Biochemist: The target is a sulfurtransferase from Actinomycetes: MTDITNTTTDTTEPKLVTAAEGADWVRDGAVLIDVRSQPTRERVGGIAGAIVVDRERLPELFGADSPERLAQVHSEEDPIVVVCGSVVGSQPVADWLVEHGHTAVAHVDGGFDAWKAAGQTVTPGTES

The starting minibinder is: SSSLEELARRVARRFDLKEFYEYIRDYFRERYEPEMDKFFKELEGKLSEEDFKVLVAKFYLKYF

This is the structural model for those sequences.
Amino acid sequence: MTDITNTTTDTTEPKLVTAAEGADWVRDGAVLIDVRSQPTRERVGGIAGAIVVDRERLPELFGADSPERLAQVHSEEDPIVVVCGSVVGSQPVADWLVEHGHTAVAHVDGGFDAWKAAGQTVTPGTES
Amino acid sequence: SSSLEELARRVARRFDLKEFYEYIRDYFRERYEPEMDKFFKELEGKLSEEDFKVLVAKFYLKYF
Repeated sequence: MTDITNTTTDTTEPKLVTAAEGADWVRDGAVLIDVRSQPTRERVGGIAGAIVVDRERLPELFGADSPERLAQVHSEEDPIVVVCGSVVGSQPVADWLVEHGHTAVAHVDGGFDAWKAAGQTVTPGTES
Repeated sequence: SSSLEELARRVARRFDLKEFYEYIRDYFRERYEPEMDKFFKELEGKLSEEDFKVLVAKFYLKYF
């Protein structure tokens, strides 16, 4: 019998997780990144504990040779949880990370709304 | 280097952007940049379908 608990550890694809599962990853040491645009974060609110990542600068922020590399990501084995407004925004970033060597990448089904609804700490925006 | 172009192509291939295009036009028309709606309308007839989808995806990624 194949181990069904390991079907999502394949490093060729990111894992789509619930907000609760994503929060478990973060509790266990994963780096939480918010990839929503600045206008969205200002309007809707921020994610407590997340590093804001500009989607236009992924090579700079994650490239091993980049002087602007995120200090919080020490190796390609460090787990990363990606949150956007929905999978439309998080999927391409999560796929990019896996394609560029990251072995433990998850992103949150339902994005920010699911994260907030699961009781995770958020900060207010101008419309919330 | 910019990852925006690469991400936009991934979004355009994977997701149906027709509803996003209409949402983006309405969003900008109603809020901050009504000229963006005029801009999209002028380009819609001039670009290939694929190039237009990538353009829409770029705006989605930049503003959402």

All structures and binding outcomes here are computed, not measured.

Does R10Y+L61W in the binder improve complementarity with the target?

Structural biologist: No, predicted binding worsens. Y10 trades a salt bridge with the target's E99 for packing and a hydrogen bond at D95. W61 keeps its hold on the target's R55 and reaches P92, but the binder's R14, F15 and Y60 lose packing on Q91, V87 and V88, respectively. The added bulk may unsettle them, though neither swap can be singled out.

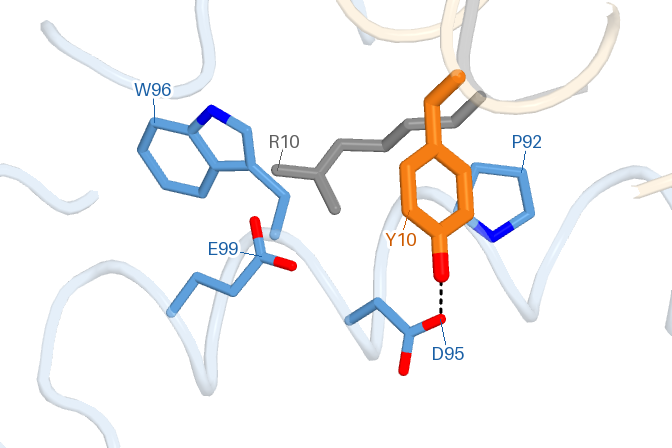
R10Y beside P92, D95, W96 and E99, with the old side chain gray, the new one orange and target residues blue. Dashes in these pictures mark polar contacts in a single prediction; the description keeps to bonds found in a majority of the models.

Biochemist: Does the F20W variant show enhanced affinity over the starting design?

Structural biologist: No, predicted affinity is comparable. F20, in the binder's second helix, has no stable target contact, and the larger ring only grazes the target's V88. The binder's F64 also loses a backbone-to-backbone hydrogen bond with S37.

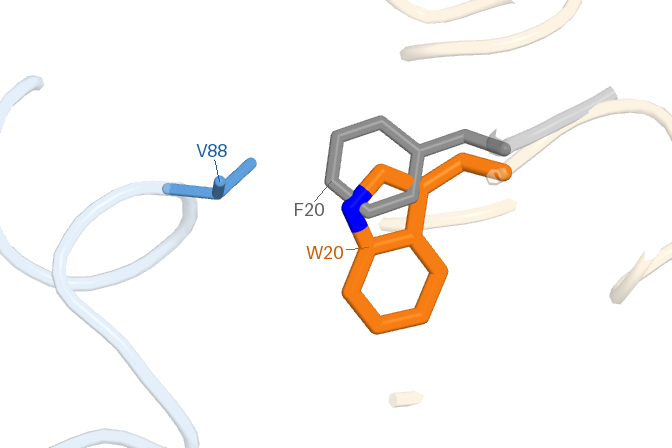
F20W beside the target's V88.

Biochemist: Should S3M be considered a gain-of-binding variant?

Structural biologist: Yes, it is predicted to gain binding. S3, early in the first helix, hydrogen-bonds to the target's backbone at R55, E56 and L58 and rests on L58 and P59. Methionine gives up those bonds but lies across E56, L58, P59 and W96. A long, nonpolar side chain probably covers this largely hydrophobic patch better. S3M is carried forward.

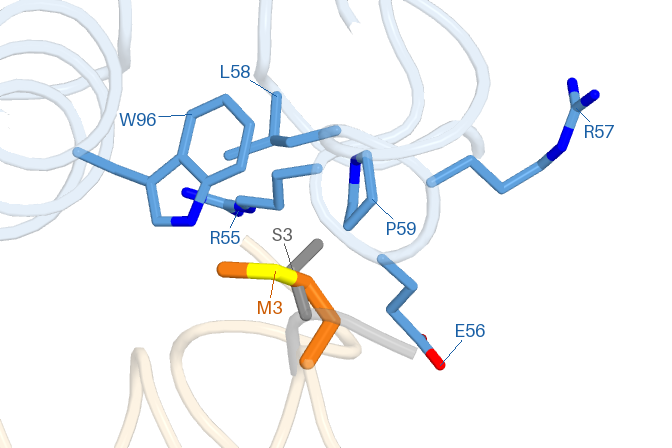
S3M beside the target's R55 to P59 and W96.

Biochemist: Does R31N+F64D improve the fit?

Structural biologist: No, predicted binding is far worse. Beforehand, the binder's R31 sits near the like-charged R43 of the target, and the backbone of the terminal F64 hydrogen-bonds to S37 and T40. The variant cannot be placed reliably, so there are no new contacts to interpret.

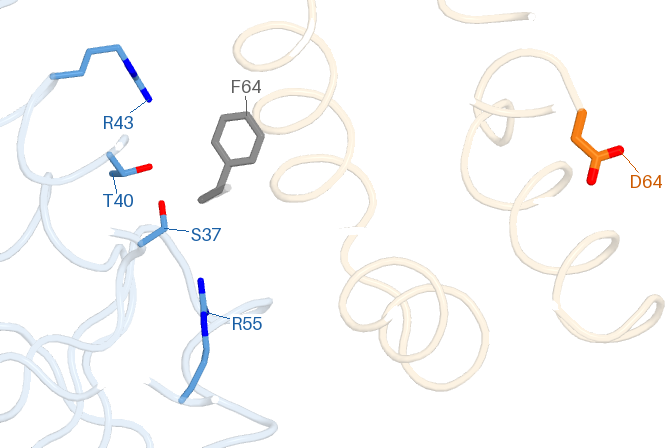
F64D laid onto the earlier design's pose, near the target's S37, T40, R43 and R55.

Biochemist: Does R10N+Y23Q enhance affinity over the best design so far?

Structural biologist: Yes, predicted affinity is enhanced. N10 stays on the target's P92 and hydrogen-bonds to D95, giving up arginine's contacts with W96 and E99. Y23 only brushes the target's R43, and Q23 has no lasting partner. Elsewhere, the binder's R14 gains a salt bridge to E13, and F20 settles on V88. This step alone cannot divide the credit, and both swaps are kept.

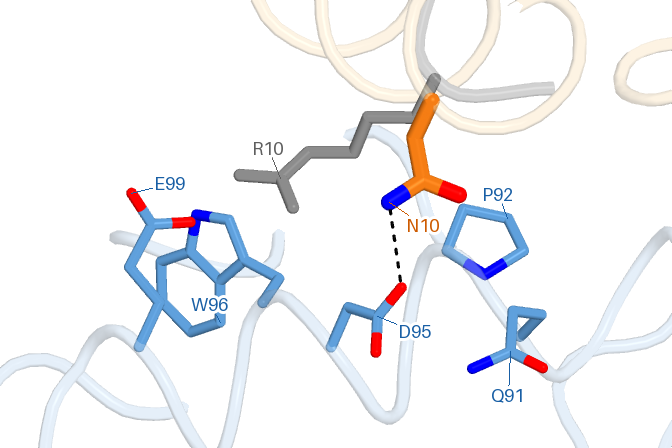
R10N beside the target's Q91, P92, D95, W96 and E99.

Biochemist: Is L7Q+N10R a gain-of-binding variant?

Structural biologist: No, it is predicted to lose binding. L7 nestles against the target's R55, L58 and P92. Glutamine adds hydrogen bonds to R55 but leaves L58, as does the binder's M3. R10 regains E99 while losing P92 and D95, and the binder's Y60 lets go of S86 and V88. A polar group may be a poor substitute in leucine's hydrophobic seat.

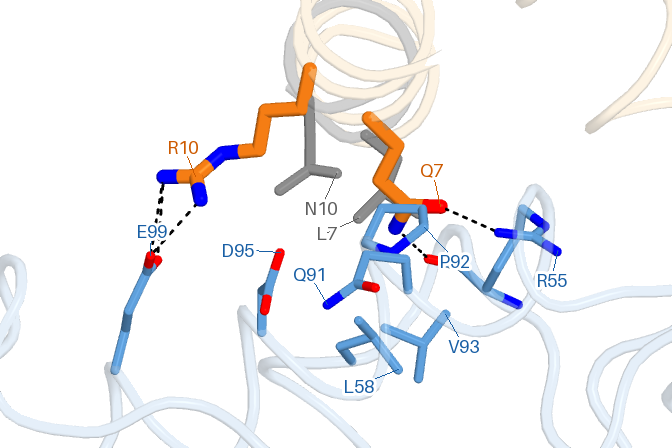
L7Q+N10R near the target's R55, L58, P92, D95 and E99.

Biochemist: Does N10R+F64D improve complementarity?

Structural biologist: No, modelled binding worsens greatly. R10 exchanges the hydrogen bond to the target's D95 for packing on W96 and a salt bridge to E99. D64 pairs with R55 and keeps most of its backbone bonds. These contacts don't explain so large a drop.

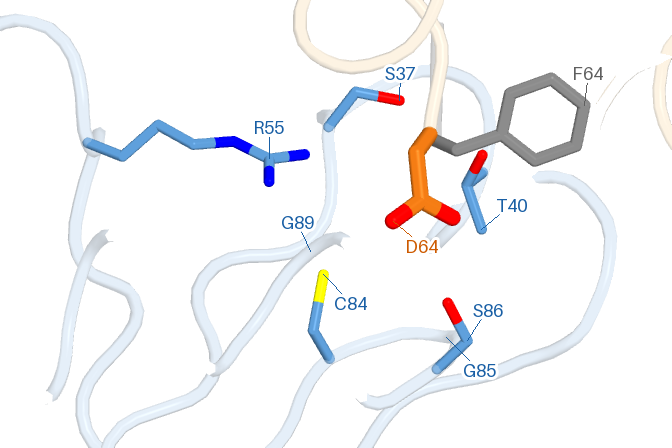
F64D near the target's S37, T40 and R55.

Biochemist: Does Y60E show enhanced affinity?

Structural biologist: No, predicted affinity is sharply diminished. Y60, in the binder's fourth helix, lies on the target's V88 and hydrogen-bonds to S86. With glutamate, no dependable binding arrangement emerges. Putting a charge where a ring covers a valine probably removes an important support.

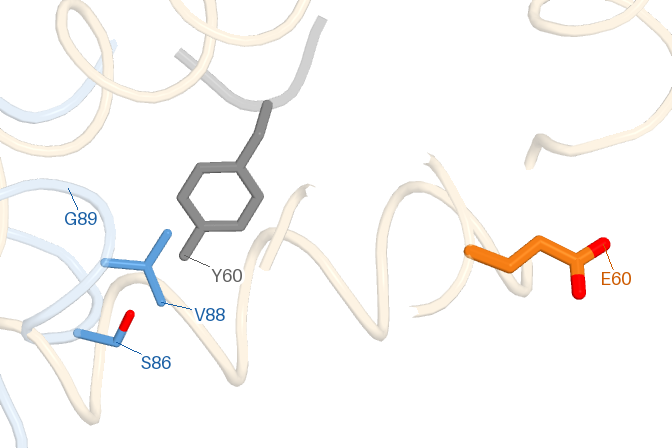
Y60E laid onto the earlier design's pose, near the target's S86, V88 and G89.

Biochemist: Should F64D alone count as a gain of binding?

Structural biologist: No, it is predicted to lose a great deal. The backbone bonds to the target's S37 and T40 survive and a salt bridge to R55 appears, while the binder's L7 slips off L58 and L61 stops packing on R55. Phenylalanine may help shape the binder's end, or a charge may be costly here, but the contacts don't settle it.

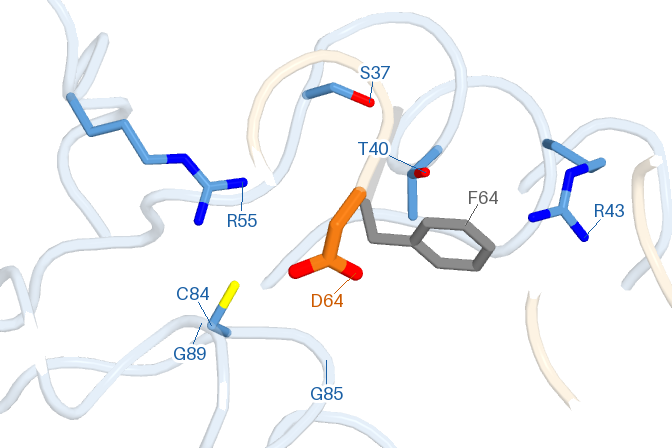
F64D near the target's S37, T40, R43 and R55.

Biochemist: Does L61M improve the interface?

Structural biologist: No, predicted binding worsens. Both side chains, in the fourth helix, rest on the target's R55, and both residues hydrogen-bond to it through their backbone. The unchanged contacts offer no explanation; leucine's compact, branched shape may simply fit better.

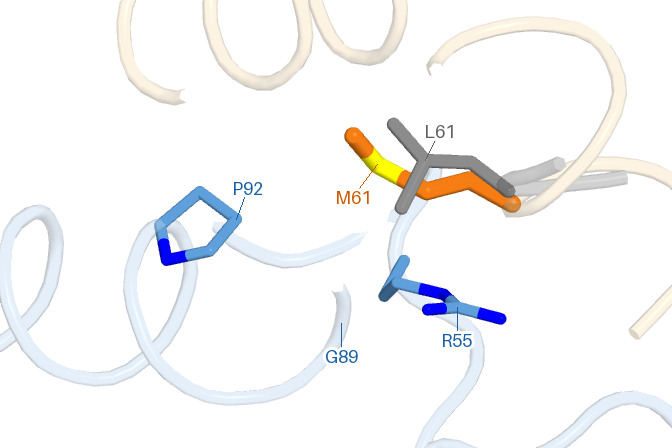
L61M beside the target's R55, G89 and P92.

Biochemist: Does N10R alone enhance affinity?

Structural biologist: No, computed affinity is comparable. Both residues lie on the target's P92, and arginine's contacts with W96 and E99 seem a fair trade for asparagine's bond to D95. This suggests that Y23Q supplied the gain in step five and that L7Q drove the loss in step six.

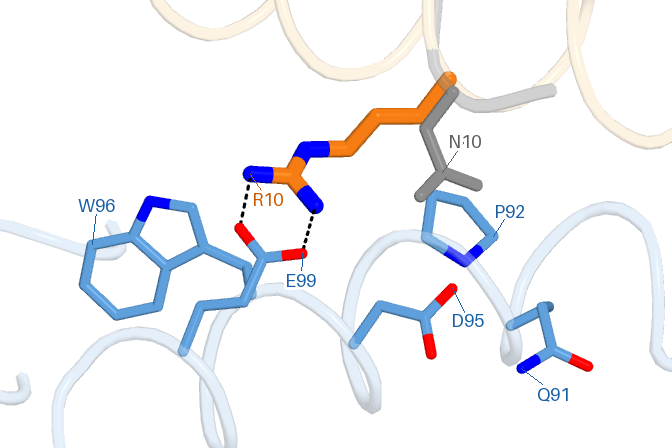
N10R beside the target's Q91, P92, D95, W96 and E99.

Biochemist: Is L7Q+F64D a gain-of-binding variant?

Structural biologist: No, the predicted loss is large. Q7 again hydrogen-bonds to the target's R55 and abandons L58. D64 holds S37 but loses T40, with no salt bridge to R55. F64D alone causes a large drop, so glutamine's share is unclear.

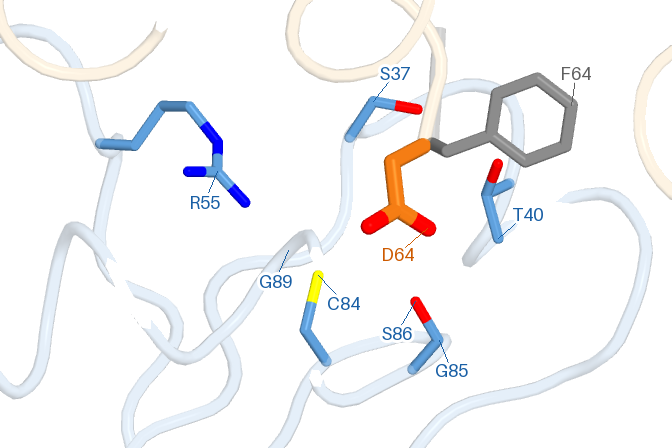
F64D near the target's S37, T40 and R55.

Biochemist: Does F20L improve complementarity?

Structural biologist: No, modelled binding worsens. F20 now rests on the target's V88, which leucine hardly reaches, and the binder's R14 loses its salt bridge to E13. An aromatic ring probably spans this gap better, consistent with tryptophan being tolerated earlier.

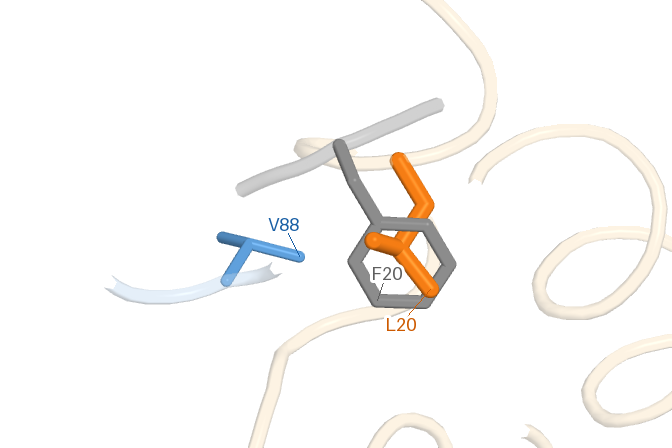
F20L beside the target's V88.

Biochemist: Does N10R+Q23F show enhanced affinity?

Structural biologist: No, predicted affinity is diminished. R10 again trades the target's D95 for E99. F23 gains packing on V88, but the binder's V11 leaves P92, and R14 loses E13 and Q91. Since N10R alone is neutral, F23 is the likelier cause. Like the original tyrosine, a ring here may shift the first helix unfavorably.

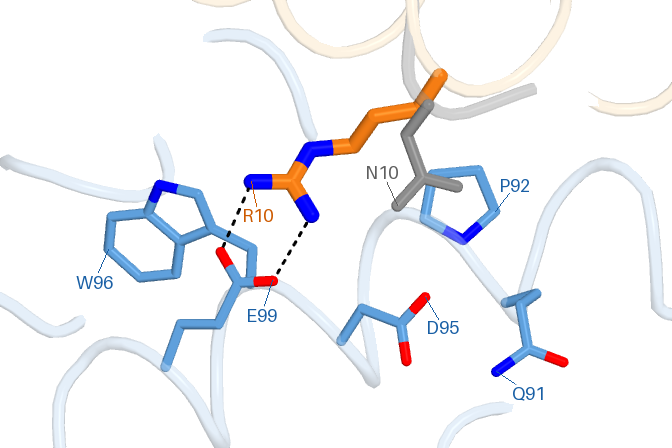
N10R beside the target's Q91, P92, D95, W96 and E99.

Biochemist: Should R14K+F64D count as a gain of binding?

Structural biologist: No, it is expected to bind far worse. R14 bridges the target's E13 and D95 and leans on Q91, whereas lysine keeps only D95. D64 pairs with R55 but loses T40. Arginine's broader charged group may serve more partners, though F64D obscures what lysine costs.

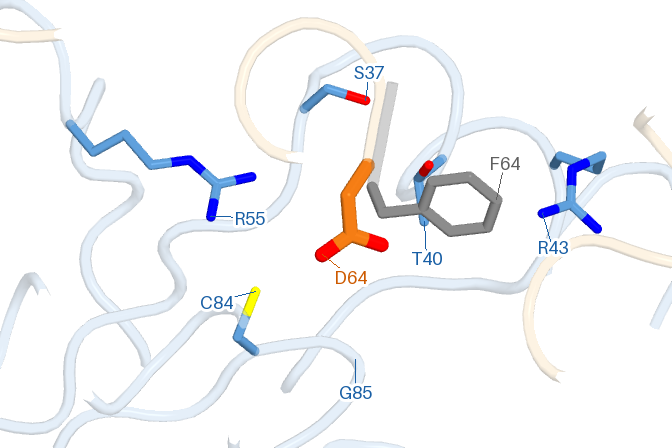
F64D near the target's S37, T40, R43 and R55.

Biochemist: Does Y27F+F64E improve the fit?

Structural biologist: No, predicted binding worsens. Y27, in the second helix, skims the target's P39 and R43, while F27 has no steady contact. E64 keeps the backbone bonds, pairs with R55 and hydrogen-bonds to the backbone of G85. The drop is smaller than with aspartate, but these contacts don't explain it, and neither swap is isolated.

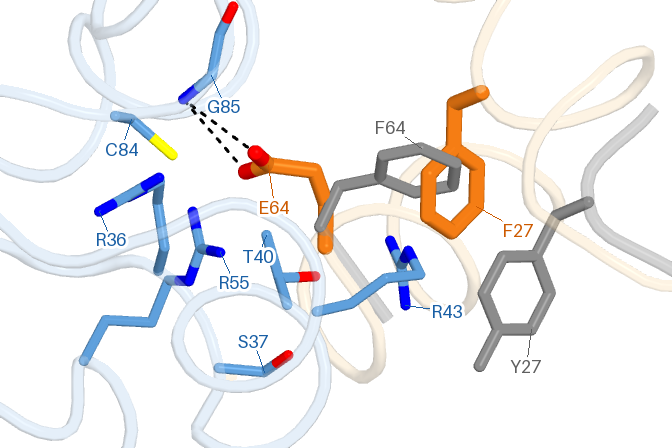
Y27F+F64E near the target's S37, T40, R43, R55 and G85.

Biochemist: Which design comes out best overall?

Structural biologist: The one carrying S3M+R10N+Y23Q, which has a confidently modelled interface and is predicted to bind far better than the start: SSMLEELARNVARRFDLKEFYEQIRDYFRERYEPEMDKFFKELEGKLSEEDFKVLVAKFYLKYF

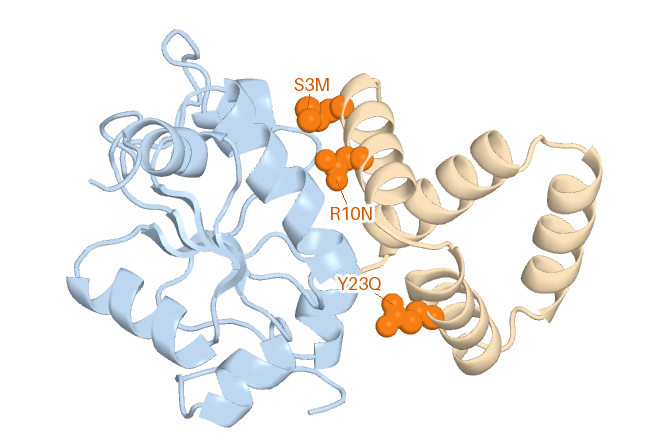
The final complex, with the target pale blue, the binder pale orange and side chains that differ from the start as orange spheres.

Biochemist: What does this target want from a binder?

Structural biologist: The predictions favor nonpolar coverage of two patches. The binder's M3 and L7 cover the target's surface around L58, P59, P92 and W96, while the rings of F15, F20 and Y60 gather around V88. At the edges, R14 pairs with the target's E13 and D95, and position 10 accepts asparagine or arginine. Position 23 seems to prefer glutamine to a ring.

At the binder's tail, the predictions favor leucine at 61 against the target's R55 and phenylalanine at 64, whose backbone joins that of Y63 in bonding to S37 and T40. They argue against acidic residues at 60 or 64, methionine at 61, leucine at 20 and probably glutamine at 7. An extra hydrogen bond or salt bridge to R55 is not enough to improve predicted binding.